Student: The target is the sulfur acceptor for SufS cysteine desulfurase, from Candidatus Karelsulcia muelleri.

Its sequence is: MKTLLKKEQRTLILLYYLKKKKILYNYLITLGNKINFYKPKFINKKNILNGCKSQLWLGFLYKKRKIYVFSYSNSILIMGFSFLITKIYSNNFPIDIINHKTSLSYNSLLSELFSYNRTNTIKFILNKIKQEALKYLI

The starting minibinder is: MSEEEEEFFTSKEARLIFSIFKDIGDYFEEASKKGGVKRANFEKALFDVAYIIENFDDDDDDPEETFKKMAKRAKKIVKKYVEKQ

In silico complex, binder last:
Amino acid sequence: MKTLLKKEQRTLILLYYLKKKKILYNYLITLGNKINFYKPKFINKKNILNGCKSQLWLGFLYKKRKIYVFSYSNSILIMGFSFLITKIYSNNFPIDIINHKTSLSYNSLLSELFSYNRTNTIKFILNKIKQEALKYLI
Amino acid sequence: MSEEEEEFFTSKEARLIFSIFKDIGDYFEEASKKGGVKRANFEKALFDVAYIIENFDDDDDDPEETFKKMAKRAKKIVKKYVEKQ
Repeated sequence: MKTLLKKEQRTLILLYYLKKKKILYNYLITLGNKINFYKPKFINKKNILNGCKSQLWLGFLYKKRKIYVFSYSNSILIMGFSFLITKIYSNNFPIDIINHKTSLSYNSLLSELFSYNRTNTIKFILNKIKQEALKYLI
Repeated sequence: MSEEEEEFFTSKEARLIFSIFKDIGDYFEEASKKGGVKRANFEKALFDVAYIIENFDDDDDDPEETFKKMAKRAKKIVKKYVEKQ
């Protein structure tokens, strides 16, 4: 079983290595093109993340006491990027999401990986996911 | 890995996974010096390995055995792309 922490660490290692080899954006674009063929049915006005200039939608399902997180973007790069971030949090209990202290937005290595705009996108995604998780705590 | 990286990636699994990526990079650099491997093949191999690692269903009881399985699959993928030249 992969915990939220394990999934985050795998993704951070991948992003760091790809940045170090100067192919991070090539990877994100390749990933985004691959995922765009899986356009989900959750695309609607309720799921839009307005803080990202209406280029990013988040979808949520609550099933068997776990939250599943999905994303879509008109930008291929943002699609690949948001997929990696949302995949970390998907398939987790709400309490685990809320209690998780992420490294994605505060680590000095991550500040080297991400532009200001990418860091803001991470913060928006994480805030929305935690807001959604709070709805399912009793 | 640098000292900063070692402080950040302190979990045993994280260090093992980083070593897979480093070994792949070292392998392609050596093959490239011998005139054998295109950059595009390195990128394709790395992307396929990244997909396997991100989606690898692992056993929490033995991270070293999980690493051995990942490394074995990664080497198989790398050989495929190196031999395409």

Tutor: All the structures and outcomes here are computed predictions, untested by experiment.

Student: How would you describe the impact of F21L on binding?

Tutor: Strongly positive, the predictions say, and this candidate becomes the current lead. In the binder's second helix, Phe21 rests against the target's Ile13, Leu14 and Tyr17. Leucine keeps only Tyr17, including the backbone hydrogen bond. Fewer contacts hardly explain a gain, but the ring may be too bulky for this spot.

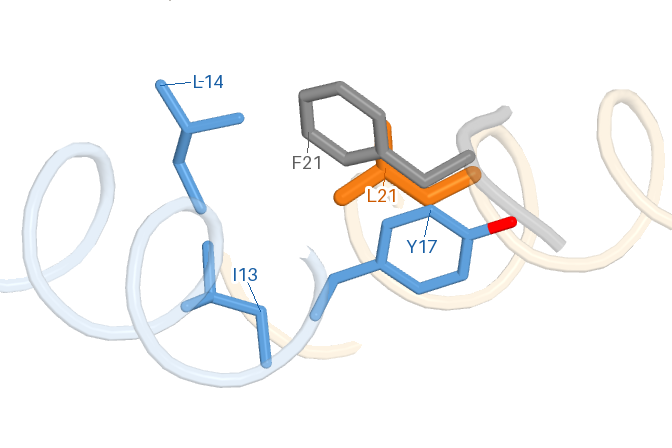
F21L, with the old side chain in gray, the new one in orange, and the target's Ile13, Leu14 and Tyr17 in blue. Each close-up shows one of several predicted models, with close polar atoms joined by dashes; a bond that most other predictions lack is treated as absent in the text.

Student: Is it true, as my colleague thinks, that the I17L candidate is predicted to bind more poorly than the current lead?

Tutor: Yes, weaker binding is predicted, so Ile17 stays. Both side chains reach from the second helix to the target's Arg10 and Ile13, but with leucine the binder's Glu54 loses a hydrogen bond to the backbone of target Thr11. Isoleucine's branching may simply fit better.

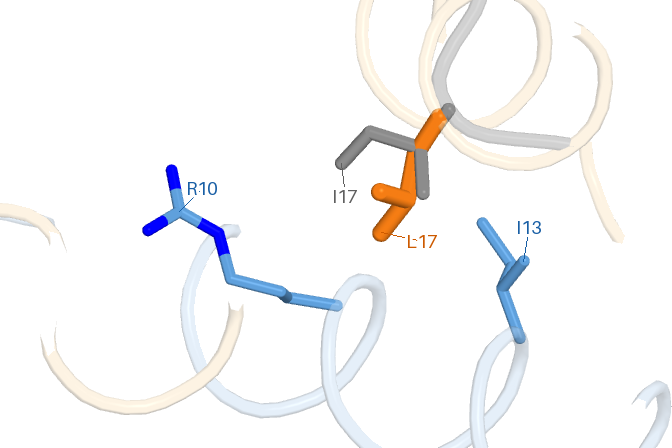
I17L beside the target's Arg10 and Ile13.

Student: Comment on whether F8K favors or disfavors binding.

Tutor: It is predicted to do neither, and is not kept. Phe8, in the binder's first helix, contacts the target's Leu12, Ser103, Asn107 and Leu109. Lysine instead forms a salt bridge with target Glu112, while binder Glu4 loses its hydrogen bond to target Ser108. The new charge pair may roughly offset the losses.

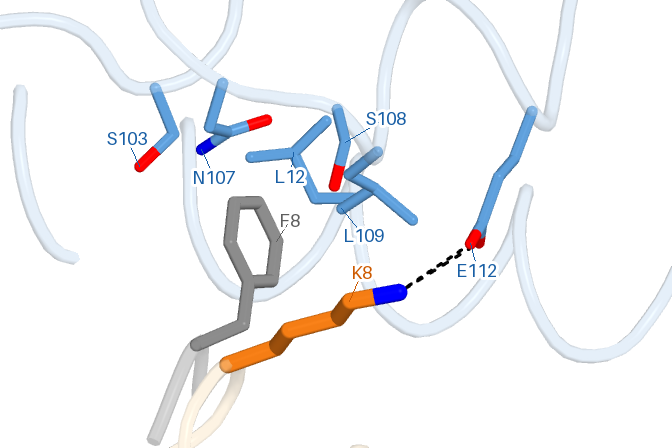
F8K among target residues including Leu12, Leu109 and Glu112.

Student: Is the A50P candidate expected to bind less well than the current lead?

Tutor: Yes, far weaker binding is predicted. Ala50, in the binder's third helix, nestles against the target's Leu14 and Tyr27. With proline, the binder cannot be placed reliably on the target. Proline lacks the amide hydrogen that a helix relies on, so it probably distorts this stretch.

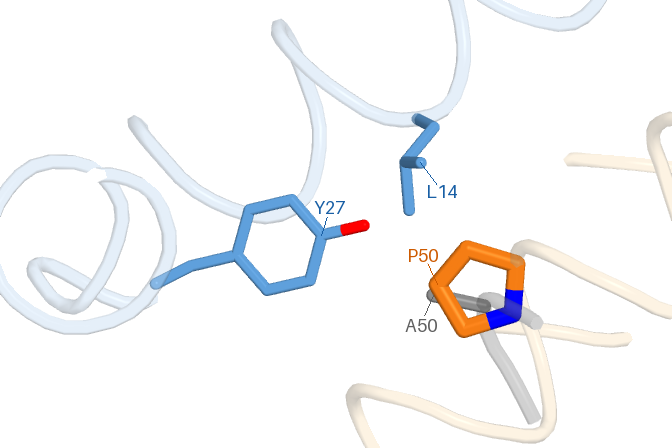
A50P with the target's Leu14 and Tyr27.

Student: Is T10G a gain-of-affinity edit?

Tutor: No, it reduces predicted affinity. Binder Thr10 only grazes target Gln9, and glycine makes no lasting contact. The bond from binder Glu54 to the backbone of target Thr11 also disappears. With so little direct contact at stake, I suspect that flexible glycine loosens the first helix.

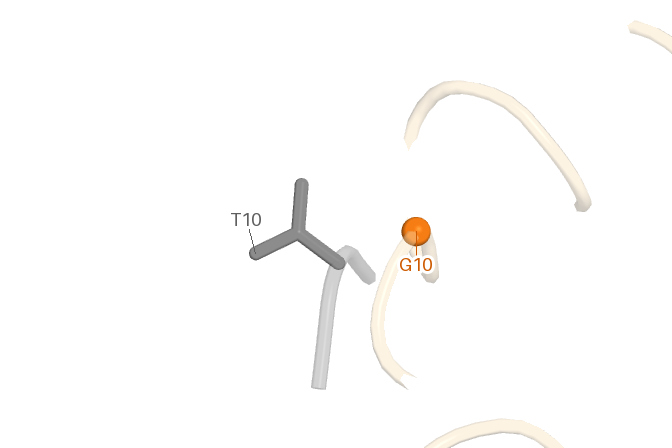
T10G, with no target residue near enough to draw.

Student: Is the G25L candidate predicted to bind the target worse?

Tutor: Yes, far worse, as modelled. Gly25, in the binder's second helix, just brushes target Tyr17. Leucine presses against the target's Tyr17, Lys21 and Ile23, and the binder shifts. Some contacts form elsewhere, but binder Glu4 and Glu5 lose their hydrogen bonds to target Ser108 and Tyr16, respectively. There seems to be too little room for leucine.

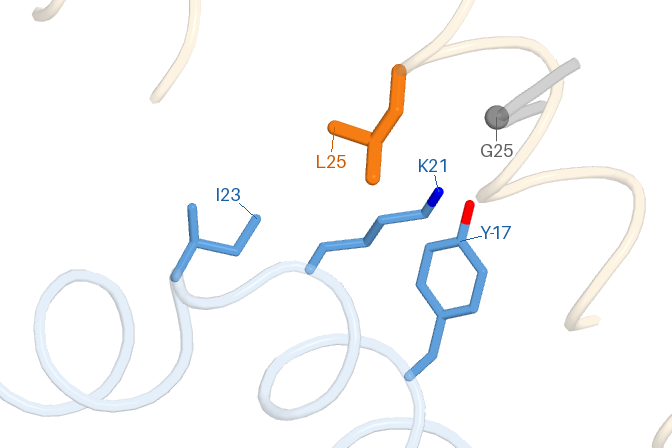
G25L near the target's Tyr17, Lys21 and Ile23.

Student: What impact does F8L have on binding?

Tutor: A positive one is predicted, and it joins F21L in the current lead. Leucine keeps the ring's contact with target Leu12, and trades the target's Ser103, Asn107 and Leu109 for Tyr16 and Ser105. Binder Glu4 gains a backbone hydrogen bond to target Ser105, and binder Glu7 bonds to target Ser103. The smaller hydrophobic side chain may let the first helix settle better. That apparently outweighs losing binder Glu5's polar links to target Tyr16 and Lys20, and binder Glu54's bond to the backbone of target Thr11.

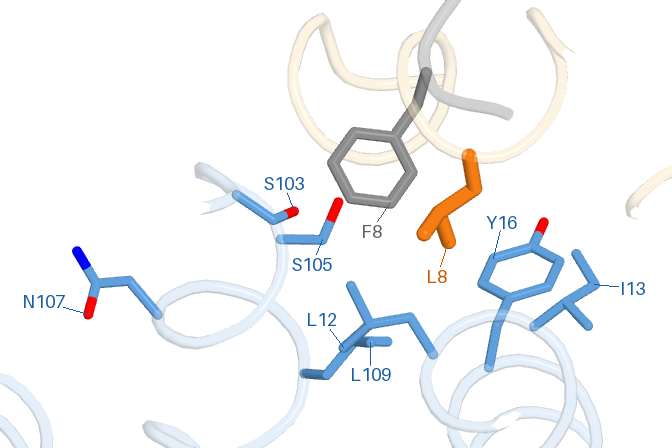
F8L among target residues including Leu12, Tyr16, Ser103 and Ser105.

Student: My colleague thinks E5K is expected to bind more poorly than the current lead. Is that so?

Tutor: The predictions agree with your colleague. Like glutamate, lysine lies against target Tyr16, and it even adds a hydrogen bond there, while binder Asp60 pairs with target Lys6. However, binder Glu4 and Glu7 lose their new bonds to target Ser105 and Ser103, which may matter more.

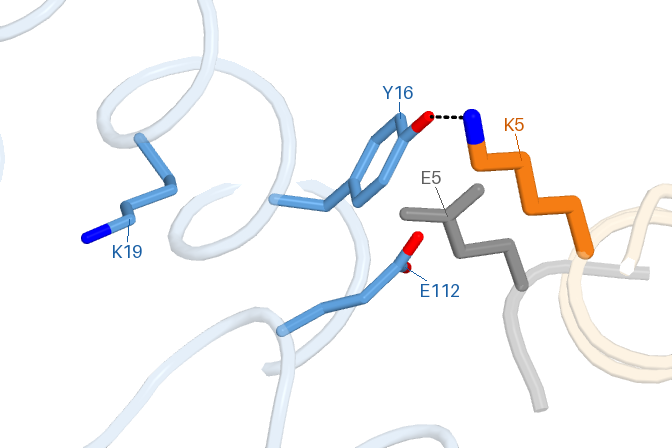
E5K with the target's Tyr16, Lys19 and Glu112.

Student: Does E54L favor or disfavor binding?

Tutor: It favors predicted binding and is carried forward. In the binder's third helix, Glu54 hydrogen-bonds to target Thr11 and leans on both it and Leu14. Leucine gives up the bond, keeps both neighbors and adds target Arg10. It plausibly suits their nonpolar parts, including arginine's hydrocarbon stem, and avoids the cost of partly burying a charge.

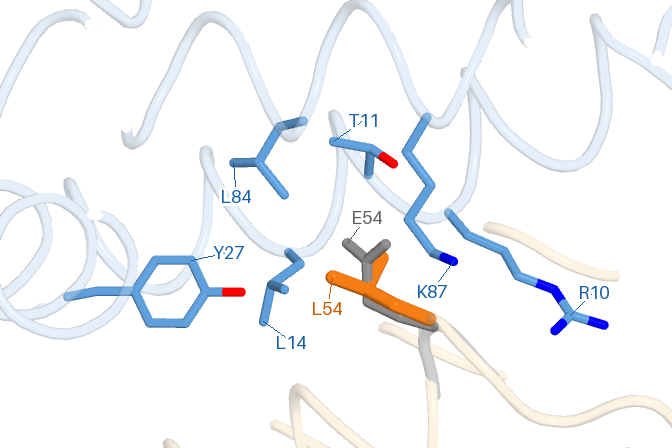
E54L among target residues including Arg10, Thr11 and Leu14.

Student: Would D60A be expected to bind less well than the current lead?

Tutor: No, comparable binding is expected, and Asp60 stays. This binder loop residue has only a glancing contact with target Met1, and alanine has no stable partner, so little seems to be at stake.

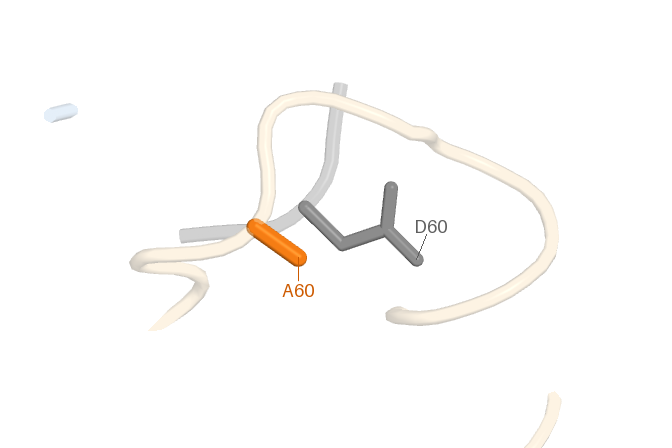
D60A, with no target residue within drawing range.

Student: Does F42M bring a gain in affinity?

Tutor: No, computed affinity is about unchanged, so the current lead stands. Phe42, in the binder's third helix, skims target Tyr17. Methionine reaches target Lys21, and binder Phe47 picks up target Ile23, but these additions apparently count for little.

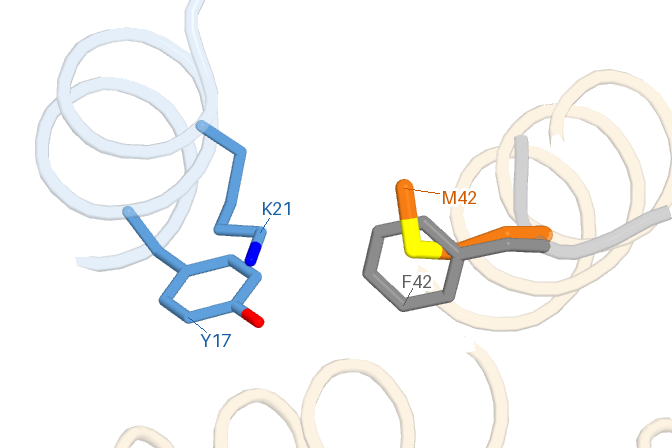
F42M beside the target's Tyr17 and Lys21.

Student: Is E43R expected to bind worse?

Tutor: No, about equally by prediction, and it is not adopted. This third-helix position exchanges target Ile23 for Asn26, while binder Phe47 leaves Asn26 for the target's Leu31 and Lys34. Neither glutamate nor arginine forms a salt bridge with the target, which may be why reversing the charge is tolerated.

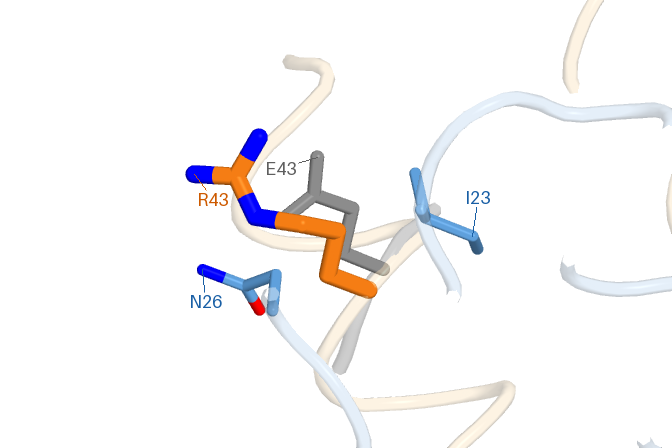
E43R near the target's Ile23 and Asn26.

Student: How would you describe the effect of A14W?

Tutor: Strongly negative for predicted binding. Ala14, in the binder's second helix, lightly meets the target's Gln9 and Ile13. Tryptophan sits against Ile13, but the binder's Phe9 and Phe18 both lose hold of that residue. The large ring probably crowds out existing hydrophobic contacts.

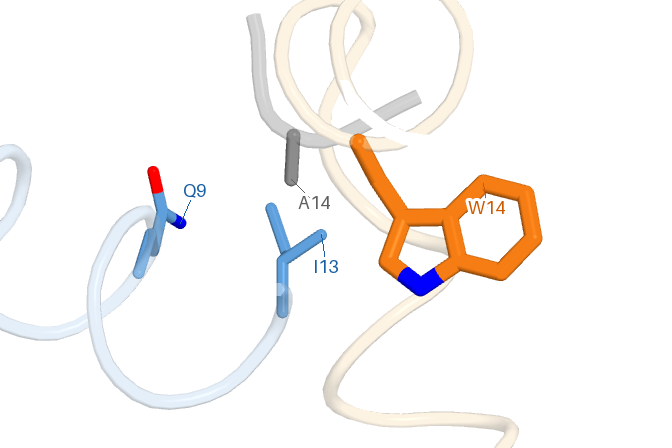
A14W with the target's Gln9 and Ile13.

Student: Is my colleague justified in thinking that N55P is predicted to bind more poorly?

Tutor: Yes, it is predicted to bind far more poorly. Binder Asn55 hydrogen-bonds to target Lys87. Proline loses that bond and contacts the target's Lys7 and Arg10, while binder Phe56 comes against Lys87. The missing bond, strain at the end of the third helix, or both could be responsible.

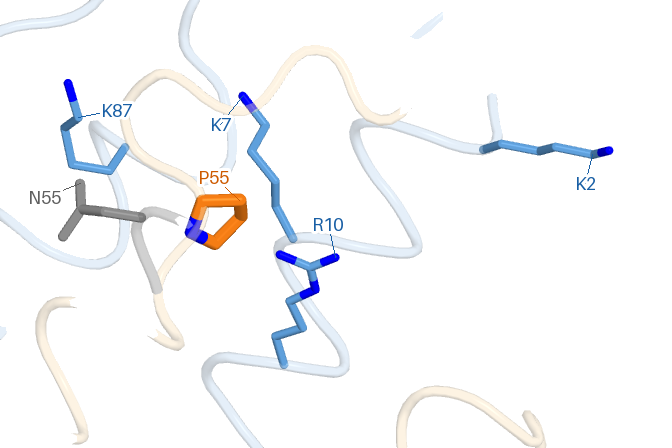
N55P with the target's Lys2, Lys7, Arg10 and Lys87.

Student: Comment on whether D58E helps or hinders binding.

Tutor: Neither, as modelled, so Asp58 remains. This binder loop residue scarcely reaches target Met1, and glutamate finds no steady partner. Binder Asp59 gains salt bridges to target Lys6 and Arg10, while binder Ile53 loses its backbone hydrogen bond to that arginine, perhaps an even trade.

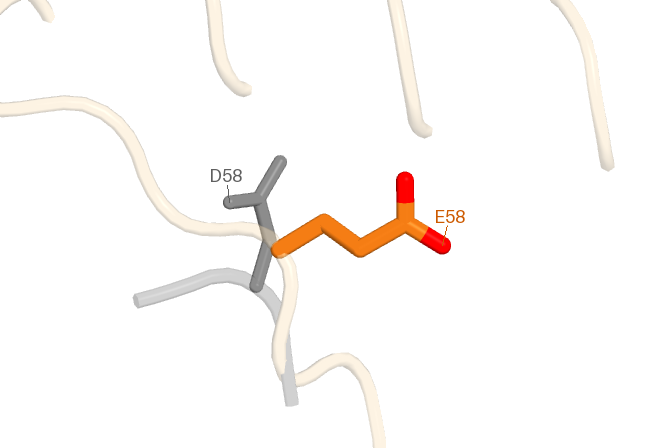
D58E, with no target residue close enough to show.

Student: Is weaker binding expected from L54Y?

Tutor: Yes, much weaker binding is predicted. Leucine fits against the target's Arg10, Thr11 and Leu14. Tyrosine abandons them to contact target Lys87 and hydrogen-bond to the backbone of target Ile88. Its ring is probably too large for the site that leucine fills.

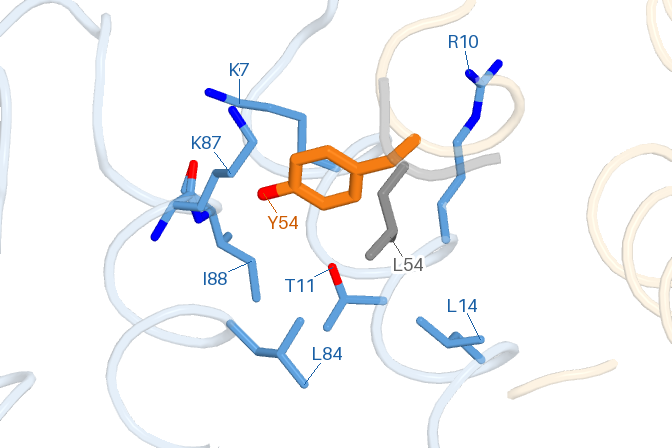
L54Y among target residues including Arg10, Thr11, Leu14, Lys87 and Ile88.

Student: Is A50N a gain-of-affinity edit?

Tutor: No, predicted affinity falls sharply. Asparagine touches the target's Leu14 and Tyr27 just as alanine does, but the binder's Glu4 and Leu8 lose contact with target Ser105. A larger, polar side chain probably sits poorly in this hydrophobic spot, where its amide finds no hydrogen-bond partner on the target.

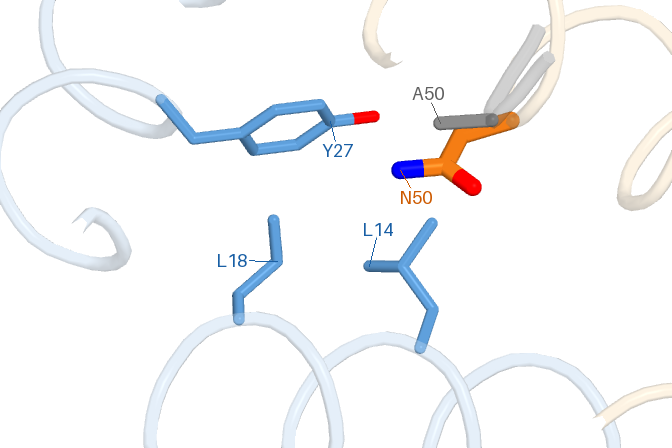
A50N beside the target's Leu14, Leu18 and Tyr27.

Student: Which design is best overall?

Tutor: The one carrying F21L, F8L and E54L. It is predicted to bind far better than the starting design, and its interface is modelled with confidence.

Its sequence is: MSEEEEELFTSKEARLIFSILKDIGDYFEEASKKGGVKRANFEKALFDVAYIILNFDDDDDDPEETFKKMAKRAKKIVKKYVEKQ

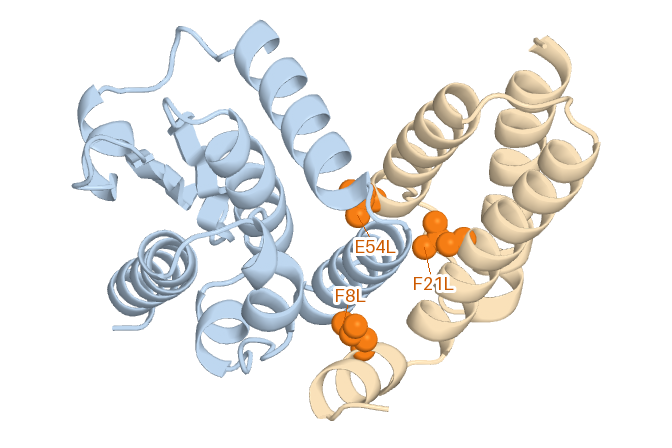
The whole final complex, with the target in pale blue, the binder in pale orange, and the side chains changed by F8L, F21L and E54L as orange spheres.

Student: So what does this target want from a binder?

Tutor: The predictions favor a closely fitted hydrophobic face along the target helix bearing Leu12, Ile13, Leu14, Tyr16 and Tyr17. The binder supplies it through Leu8, Phe9, Ile17, Phe18, Leu21, Leu46, Ala50 and Leu54, while its Phe47 covers the target's Asn26, Tyr27 and Thr30. Shape matters on that face: leucine is preferred to phenylalanine at 8 and 21, and to glutamate or tyrosine at 54, whereas 17 prefers isoleucine to leucine.

Polar contacts surround it. The binder's Glu4 and Glu7 engage the target from Ser103 to Ser105, and its Glu5 bonds to target Tyr16. Binder Glu13, Glu29 and Asn55 meet target Arg10, Lys21 and Lys87, respectively, and the backbone of binder Ile53 and Phe56 also holds that arginine. Most of these positions are never edited, so their importance is inferred from the structure.

The predictions argue against bulk at binder positions 14 and 25, asparagine at 50, proline at 50 or 55, glycine at 10 and lysine at 5. The edits tried at 42, 43, 58 and 60 make little difference. Overall, the predictions favor keeping small residues in tight spaces and using medium-sized hydrophobic ones where the surface has room.